A phenylalanine at the end of a helix was the most distinctive residue of this site, a large aromatic side chain flanked by a small alanine and a short loop. The target was a bacterial ketosteroid isomerase homolog, and the binder was a 63-residue minibinder that met it with two helices. All structures and effects on binding described here came from computer prediction, and none was measured at the bench.

Target sequence: MDERGEGRMHPGEVVRSLHRAVSAHDLEGIVAHFAEDYVLENPVHPERSFRGAEQVRRNWSHLLAFIAGLELEERRSMADGSTVWTEIVIRGRLADGTEQVLRGVMIFRVDGGLIAAGTFYLEPVVRDGLDANAALHALTAEPGR

Starting binder: SKKKKKKEKIKNLKSLIKYYEMEIKDLDEIIKNGEGDSETAKYDKEMIIKGIKNLIIVIKKLN

The predicted pose of the binder on its target:
């Protein structure tokens, strides 16, 4: 008899199970990891923040349908209590044949075996971008220049 | 095994197509009724149809 009760997973294992469902392209399995009232914050793009597992369904149905051969690689993760930090890479191909790569960090809070909240720092990888010095100059340039 | 993982992916992608077909039925209702969001529903339907075409291609490549 385990101390957590039968079938309950550690928060890190919940997130790993989510990633297995992504790799299996299992939309309903993905959504099943999320609380119905799940809250997502996107601090860099606040307008993309949302509430509800139904938006998770809409997001993942689109990703699976429009990124052909979608694969998720979990690079690193750490669990601290109910919170899981995971660095991921998502790759596949767009309809025009170009490779799409999304990369970043997801921070999840897991309550009672379900993901209740998330904070997303996931962005497309930029190719042929500015080097470090040019990027710093662009960041500090006056608006409109 | 790789064969089992491919069969699972194909099954799941076919289920996603069925989900999309249900979404089209819901969108068709909105469009038919001429409600205020009918232009958004038409755009969403167009994207879902493209999504189904993409999924069919992916399934064929897995076979």
């Amino acid at each position: 008899m385990d101390e957590r009760g039968e079938g309950r997973m550690h928060p890190g294992e919940v997130v790993r199970s989510l990633h297995r469902a992504v790799s299996a392209h299992d939309l309903e399995g993905i959504v099943a990891h999320f609380a119905e009232d799940y809250v997502l914050e996107n601090p860099v793009h606040p307008e993309r923040s949302f509430r509800g597992a139904e938006q998770v369904r809409r997001n993942w149905s689109h990703l699976l349908a429009f990124i052909a051969g979608l694969e998720l690689e979990e690079r690193r993760s750490m669990a601290d209590g109910s919170t899981v930090w995971t660095e991921i890479v998502i790759r596949g191909r767009l309809a025009d044949g170009t490779e799409q790569v999304l990369r970043g960090v997801m921070i999840f809070r897991v309550d009672g075996g379900l993901i209740a909240a998330g904070t997303f720092y996931l962005e497309p990888v930029v190719r042929d971008g500015l080097d470090a010095n040019a990027a710093l100059h662009a960041l500090t340039a006056e608006p409109g220049r | 095994s790789k064969k089992k993982k491919k069969k699972e992916k194909i099954k799941n992608l076919k289920s996603l197509i069925k989900y999309y077909e249900m979404e089209i039925k819901d969108l068709d209702e909105i469009i038919k009724n001429g409600e205020g969001d009918s232009e958004t529903a038409k755009y969403d339907k167009e994207m879902i149809i493209k999504g189904i075409k993409n999924l069919i291609i992916v399934i064929k490549k897995l076979n």

The site comprised two stretches of the target, S23 to L27 and R57 to G69, along with A95. On the binder's first helix, K9, N12 and L13 gathered around target A24, H25 and D26, and K9 also formed a salt bridge with target E71. Further along, L16, Y19 and Y20 covered target L27 and the helix from R57 to A65. On the binder's second helix, M47 and K50 lay against target F66, N54 and L55 met A65, and V58 touched A68. Each step made one mutation in the best design so far and was compared with that design.

## Step 1: N54Y

Predicted affinity fell sharply with N54Y. Binder N54, on the second helix, had formed a hydrogen bond with the backbone of target A65. With tyrosine there, the binder could not be placed reliably on the target. A long, rigid ring probably could not put a polar group where the short amide had held one.

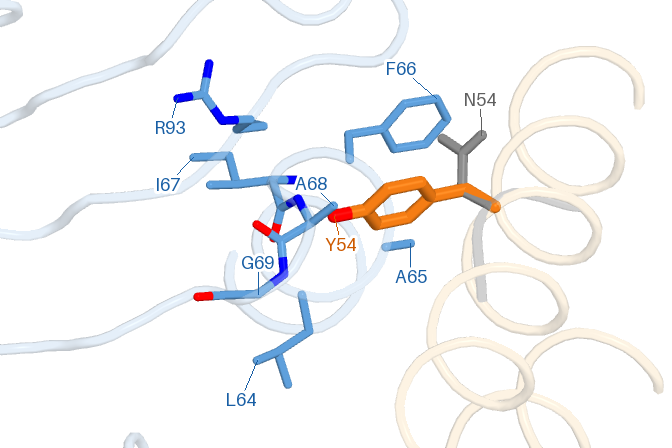
Binder N54Y overlaid on the earlier pose near target A65, F66 and A68, with the old side chain in gray, the new one in orange and target residues in blue. Each close-up shows one of several predicted models, with close polar atoms joined by dashes; some don't hold up in repeat predictions, and the text doesn't count them.

## Step 2: G51A

G51A sent computed binding far down. Binder G51, also on the second helix, had only grazed target A65 and F66. The alanine packed against F66, but the hydrogen bond from binder N54 to the A65 backbone disappeared. Alanine usually suits a helix better than glycine does, yet here even a methyl group may have kept the helix from settling close to the target.

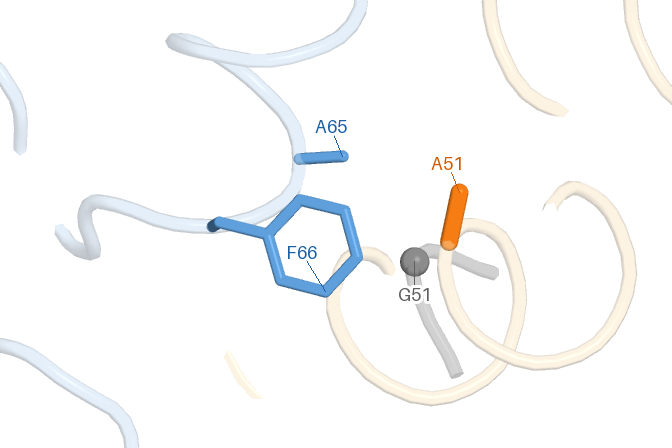
Binder G51A beside target A65 and F66.

## Step 3: Y20E

After Y20E, predicted affinity dropped steeply. Binder Y20, on the first helix, had rested on target S61 and A65 while hydrogen bonding to the S61 backbone. The glutamate variant had no dependable pose. Glutamate is shorter, charged and unable to donate a hydrogen bond, so it likely replaced neither the ring nor the hydroxyl.

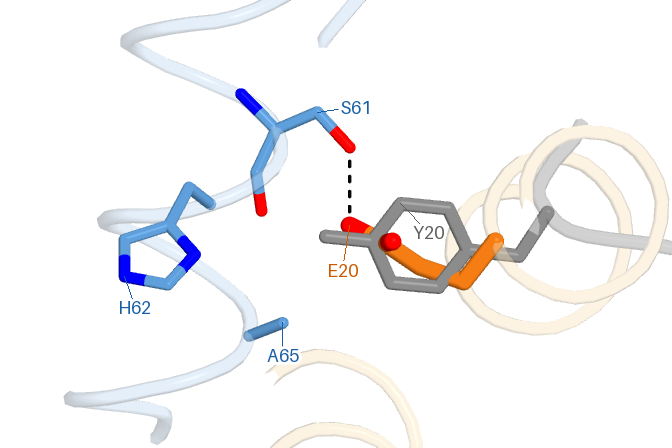
Binder Y20E with target S61, H62 and A65.

## Step 4: D44Q

Computed binding went down a long way with D44Q. Binder D44, on the second helix, had made only marginal contact with target R58, and the variant's placement was uncertain. Glutamine removed a negative charge near an arginine, which may have cost some electrostatic attraction, but so slight a contact did not explain so large a loss.

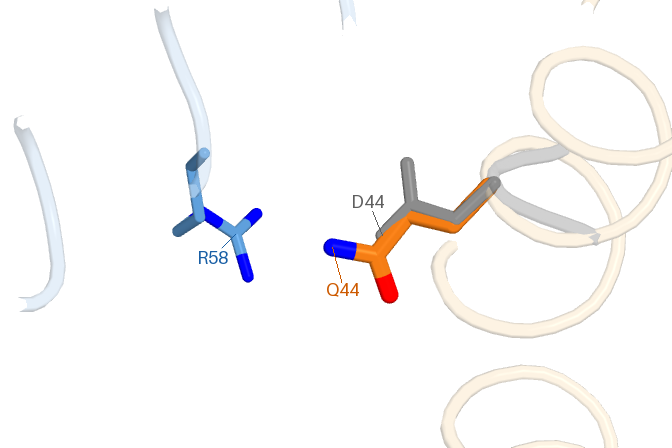
Binder D44Q overlaid on the earlier pose near target R58.

## Step 5: N54G

N54G brought a large fall in predicted affinity. Glycine removed the binder amide that had bonded to the backbone of target A65, and no trustworthy complex emerged. Since a larger and a smaller residue had both fared badly, the asparagine's hydrogen bond was the likely common factor, although glycine may also have loosened the helix.

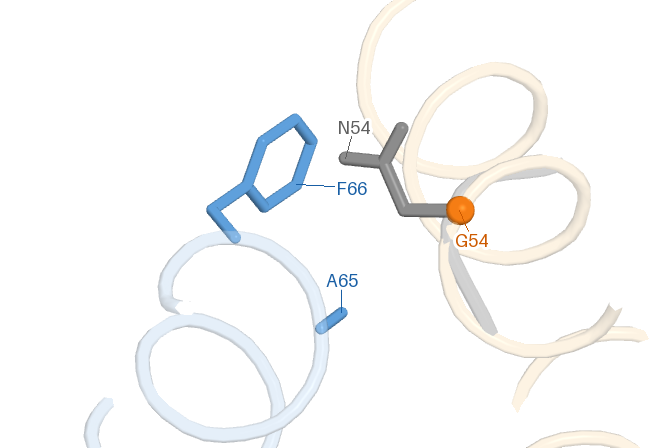
Binder N54G overlaid on the earlier pose beside target A65 and F66.

## Step 6: L55F

With L55F, computed binding went down heavily. Binder L55 had packed against target A65, whereas the phenylalanine variant could not be positioned with any certainty. Both side chains are nonpolar, which suggested a problem of shape. The small alanine lets the helices approach closely, and a broad ring may not have fitted between them.

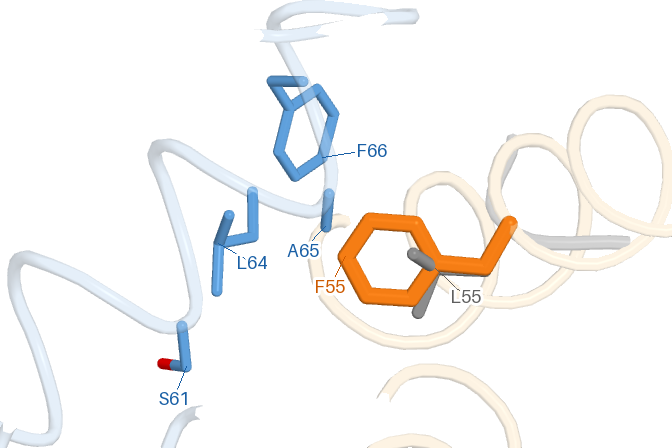
Binder L55F overlaid on the earlier pose near target S61, L64, A65 and F66.

## Step 7: K50L

Predicted affinity rose with K50L. Binder position 50, on the second helix, packed against target F66 both before and after the mutation. Lysine can lay its carbon chain on an aromatic ring but carries a charged tip that prefers water. Leucine offered a wholly nonpolar surface, which probably covered the ring at less cost. K50L was carried forward in the best design so far.

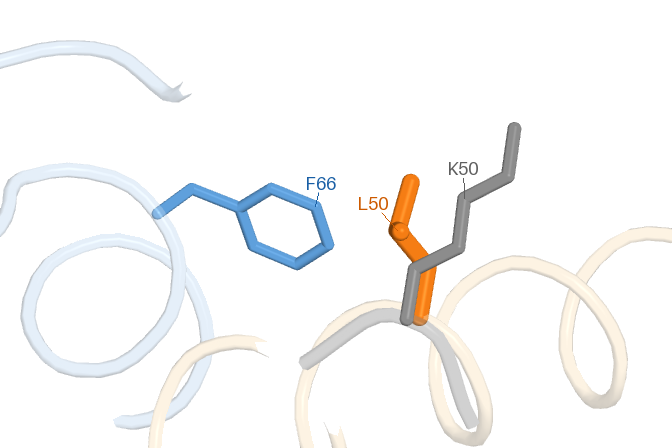
Binder K50L next to target F66.

## Step 8: L16K

L16K lowered predicted affinity drastically. Binder L16, in the middle of the first helix, had been seated against target S61 and L64, and with lysine the pose became unreliable. The mutation presumably brought a charge into a largely nonpolar patch, where it would have had to shed water with no acidic partner to compensate.

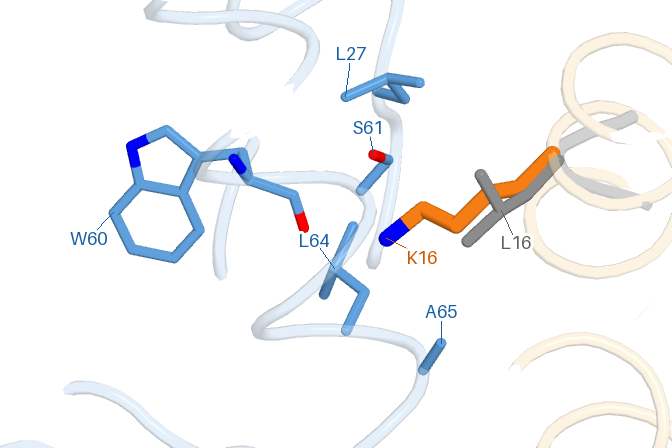
Binder L16K overlaid on the earlier pose among target L27, W60, S61, L64 and A65.

## Step 9: L55I

Computed binding went down with L55I. Isoleucine still packed against target A65, as the binder's leucine had, so the contacts alone did not account for the loss. Isoleucine branches closer to the backbone and may have fitted less comfortably. Together with L55F, this suggested that the position needed leucine's shape as well as its nonpolar character.

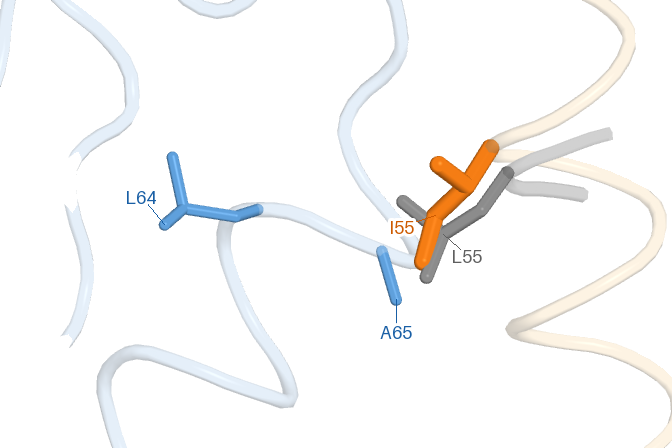
Binder L55I beside target L64 and A65.

## Step 10: L50E

Predicted affinity plunged when L50E was introduced. Binder L50 had covered target F66, and the glutamate variant gave no credible pose. A carboxylate is strongly hydrated and makes a poor partner for the face of a phenyl ring. The three residues seen here fitted one reading: leucine gave the most nonpolar cover, lysine gave some through its long chain, and glutamate gave too little.

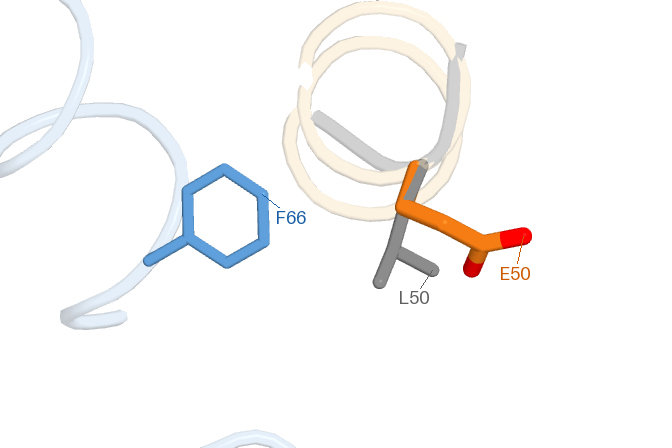
Binder L50E overlaid on the earlier pose next to target F66.

## Step 11: N12S

N12S took computed binding far lower. Binder N12, on the first helix, had hydrogen bonded to the backbone of target A24 and nestled against H25 and D26. With serine, the binder's position was left in doubt. Serine is polar too, but it was probably too short to reach the backbone and fill the space beside the loop.

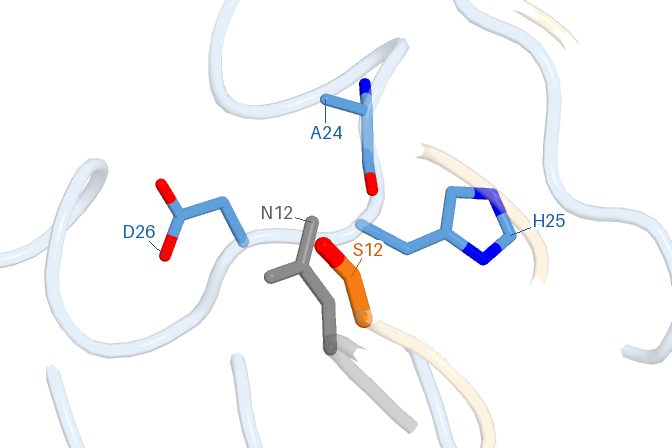
Binder N12S with target A24, H25 and D26.

## Step 12: L16I

Predicted affinity stayed about level after L16I. Where binder L16 had touched target S61 and L64, isoleucine touched L27 and L64, and binder Y20 picked up a hydrogen bond to the S61 side chain. Given the result with lysine, this position appeared to need a nonpolar residue while allowing some freedom of shape. The best design so far kept its leucine.

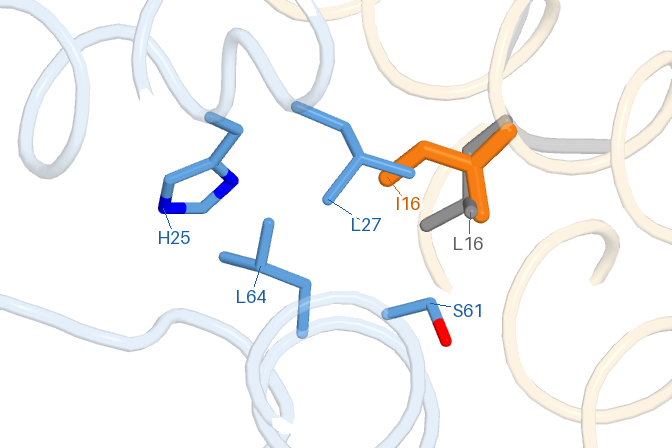
Binder L16I among target H25, L27, S61 and L64.

## Step 13: V58Q

With V58Q, computed binding went up. Binder V58, near the end of the second helix, had simply packed against target A68. Glutamine kept that contact and added hydrogen bonds to the backbone of L64 and A65, while binder Y20 gained a bond to the S61 side chain.

Carbonyl groups in the last turn of a helix lack their usual partners, and a long, flexible amide can reach in and donate to them. Such capping of the target's helix was a plausible source of the gain. V58Q joined K50L in the best design so far.

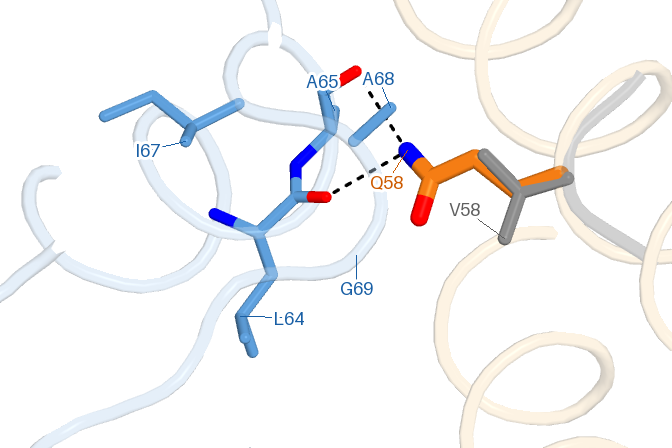
Binder V58Q near target L64, A65, I67, A68 and G69.

## Step 14: L16I with Q58 present

Repeated on the updated binder, L16I left computed binding essentially unchanged. Isoleucine again traded contact with target S61 for L27 while staying on L64. This time the hydrogen bond from binder N54 to the A65 backbone was missing, without an evident penalty, so that bond alone may not explain the earlier losses at positions 51 and 54. Leucine was retained.

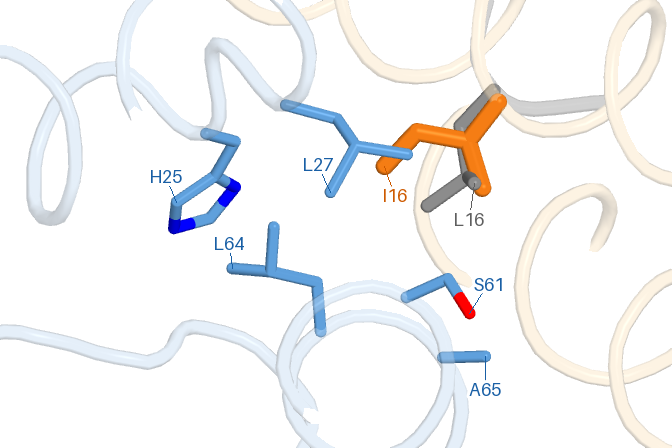
Binder L16I with target H25, L27, S61, L64 and A65.

## Step 15: Y20R

Y20R caused a steep fall in predicted affinity. By this stage binder Y20 was hydrogen bonding to the backbone of target S61 and H62 and to the S61 side chain, as well as packing on S61 and A65. Arginine kept only the packing on S61. Binder Y19 also lost touch with S61, though L16 gained contact with target L27. With both charged replacements faring badly, the site seemed to favor a flat, neutral ring tipped with a hydroxyl.

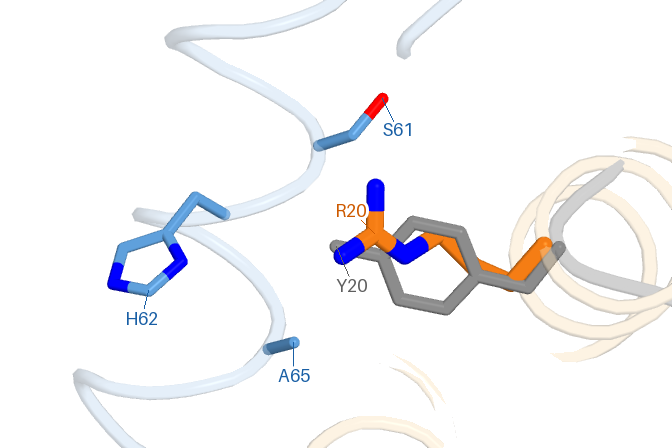
Binder Y20R beside target S61, H62 and A65.

## Step 16: N54Y with L50 and Q58 present

Computed binding went far down when N54Y was made in the updated binder. The pose shifted, and in place of the asparagine's bond to the backbone of target A65, the tyrosine lay against G7, M9 and G112, outside the original site. Binder Y20 lost its bonds to the S61 side chain and the H62 backbone. The new contacts more likely reflected a displaced binder than a useful second site.

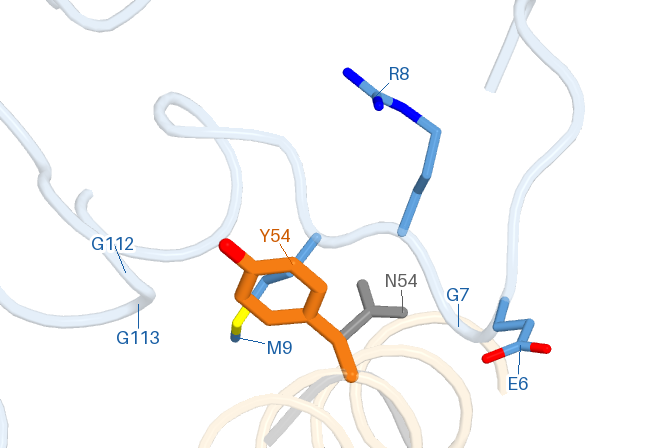
Binder N54Y near target G7, M9 and G112, with the earlier binder overlaid on the new pose.

## Step 17: E8L

E8L made little difference to predicted affinity. Binder position 8, early in the first helix, only brushed target A24 as either glutamate or leucine. The bond from binder Y20 to the S61 side chain was lost at no clear cost. A nonpolar residue presumably had little to bury this far toward the rim, and the mutation was not kept.

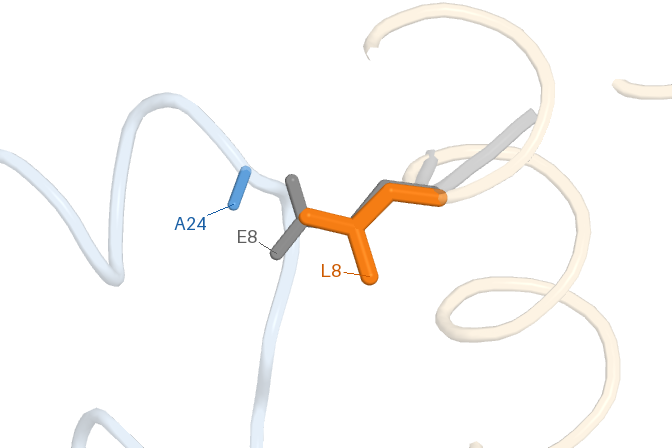
Binder E8L near target A24.

## Step 18: E8Y

Computed binding held roughly steady with E8Y. Tyrosine reached further than the binder's glutamate, packing against target A24 and hydrogen bonding to D26. These contacts lay at the edge of the interface, where water competes for polar groups, which may be why they brought no gain. E8 stayed in place.

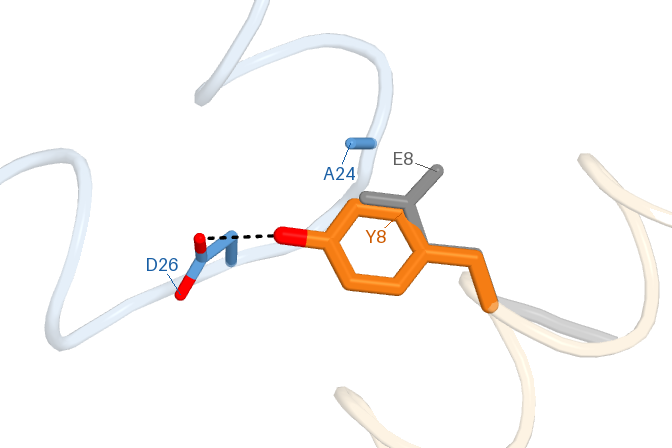
Binder E8Y with target A24 and D26.

## The resulting design

The best design overall came from step 13 and carried K50L/V58Q. Its predicted affinity was far above that of the starting binder, and its interface was modelled with confidence, although the initial salt bridge between binder K9 and target E71 was absent.

Final binder: SKKKKKKEKIKNLKSLIKYYEMEIKDLDEIIKNGEGDSETAKYDKEMIILGIKNLIIQIKKLN

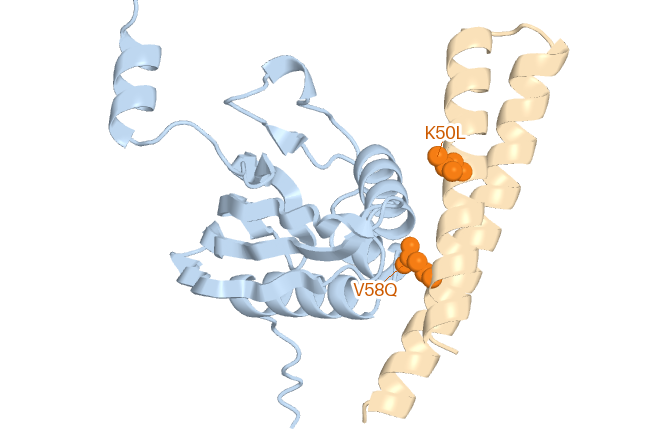
The whole final complex, with the target in pale blue, the binder in pale orange and the side chains of K50L/V58Q as orange spheres.

## What the target wanted from a binder

The predictions favored nonpolar cover for target F66, supplied by binder L50 alongside M47, and a close fit around A65, with glycine at binder position 51 and leucine at 55. Binder position 16 took leucine or isoleucine against target L64. They also favored neutral polar side chains of the right length to reach the target's backbone: N12 for A24, Y20 for S61 and H62, N54 for A65, and Q58 for L64 and A65. Binder K9, L13, Y19 and M47 contributed packing but were never varied.

The predictions disfavored charge at binder positions 16 and 20, glutamate at 50, extra bulk at 51, 54 and 55, isoleucine at 55, and shorter residues at 12 and 54. Aspartate was preferred to glutamine at 44 for unclear reasons, while added contacts at position 8, on the rim, did nothing appreciable for computed binding.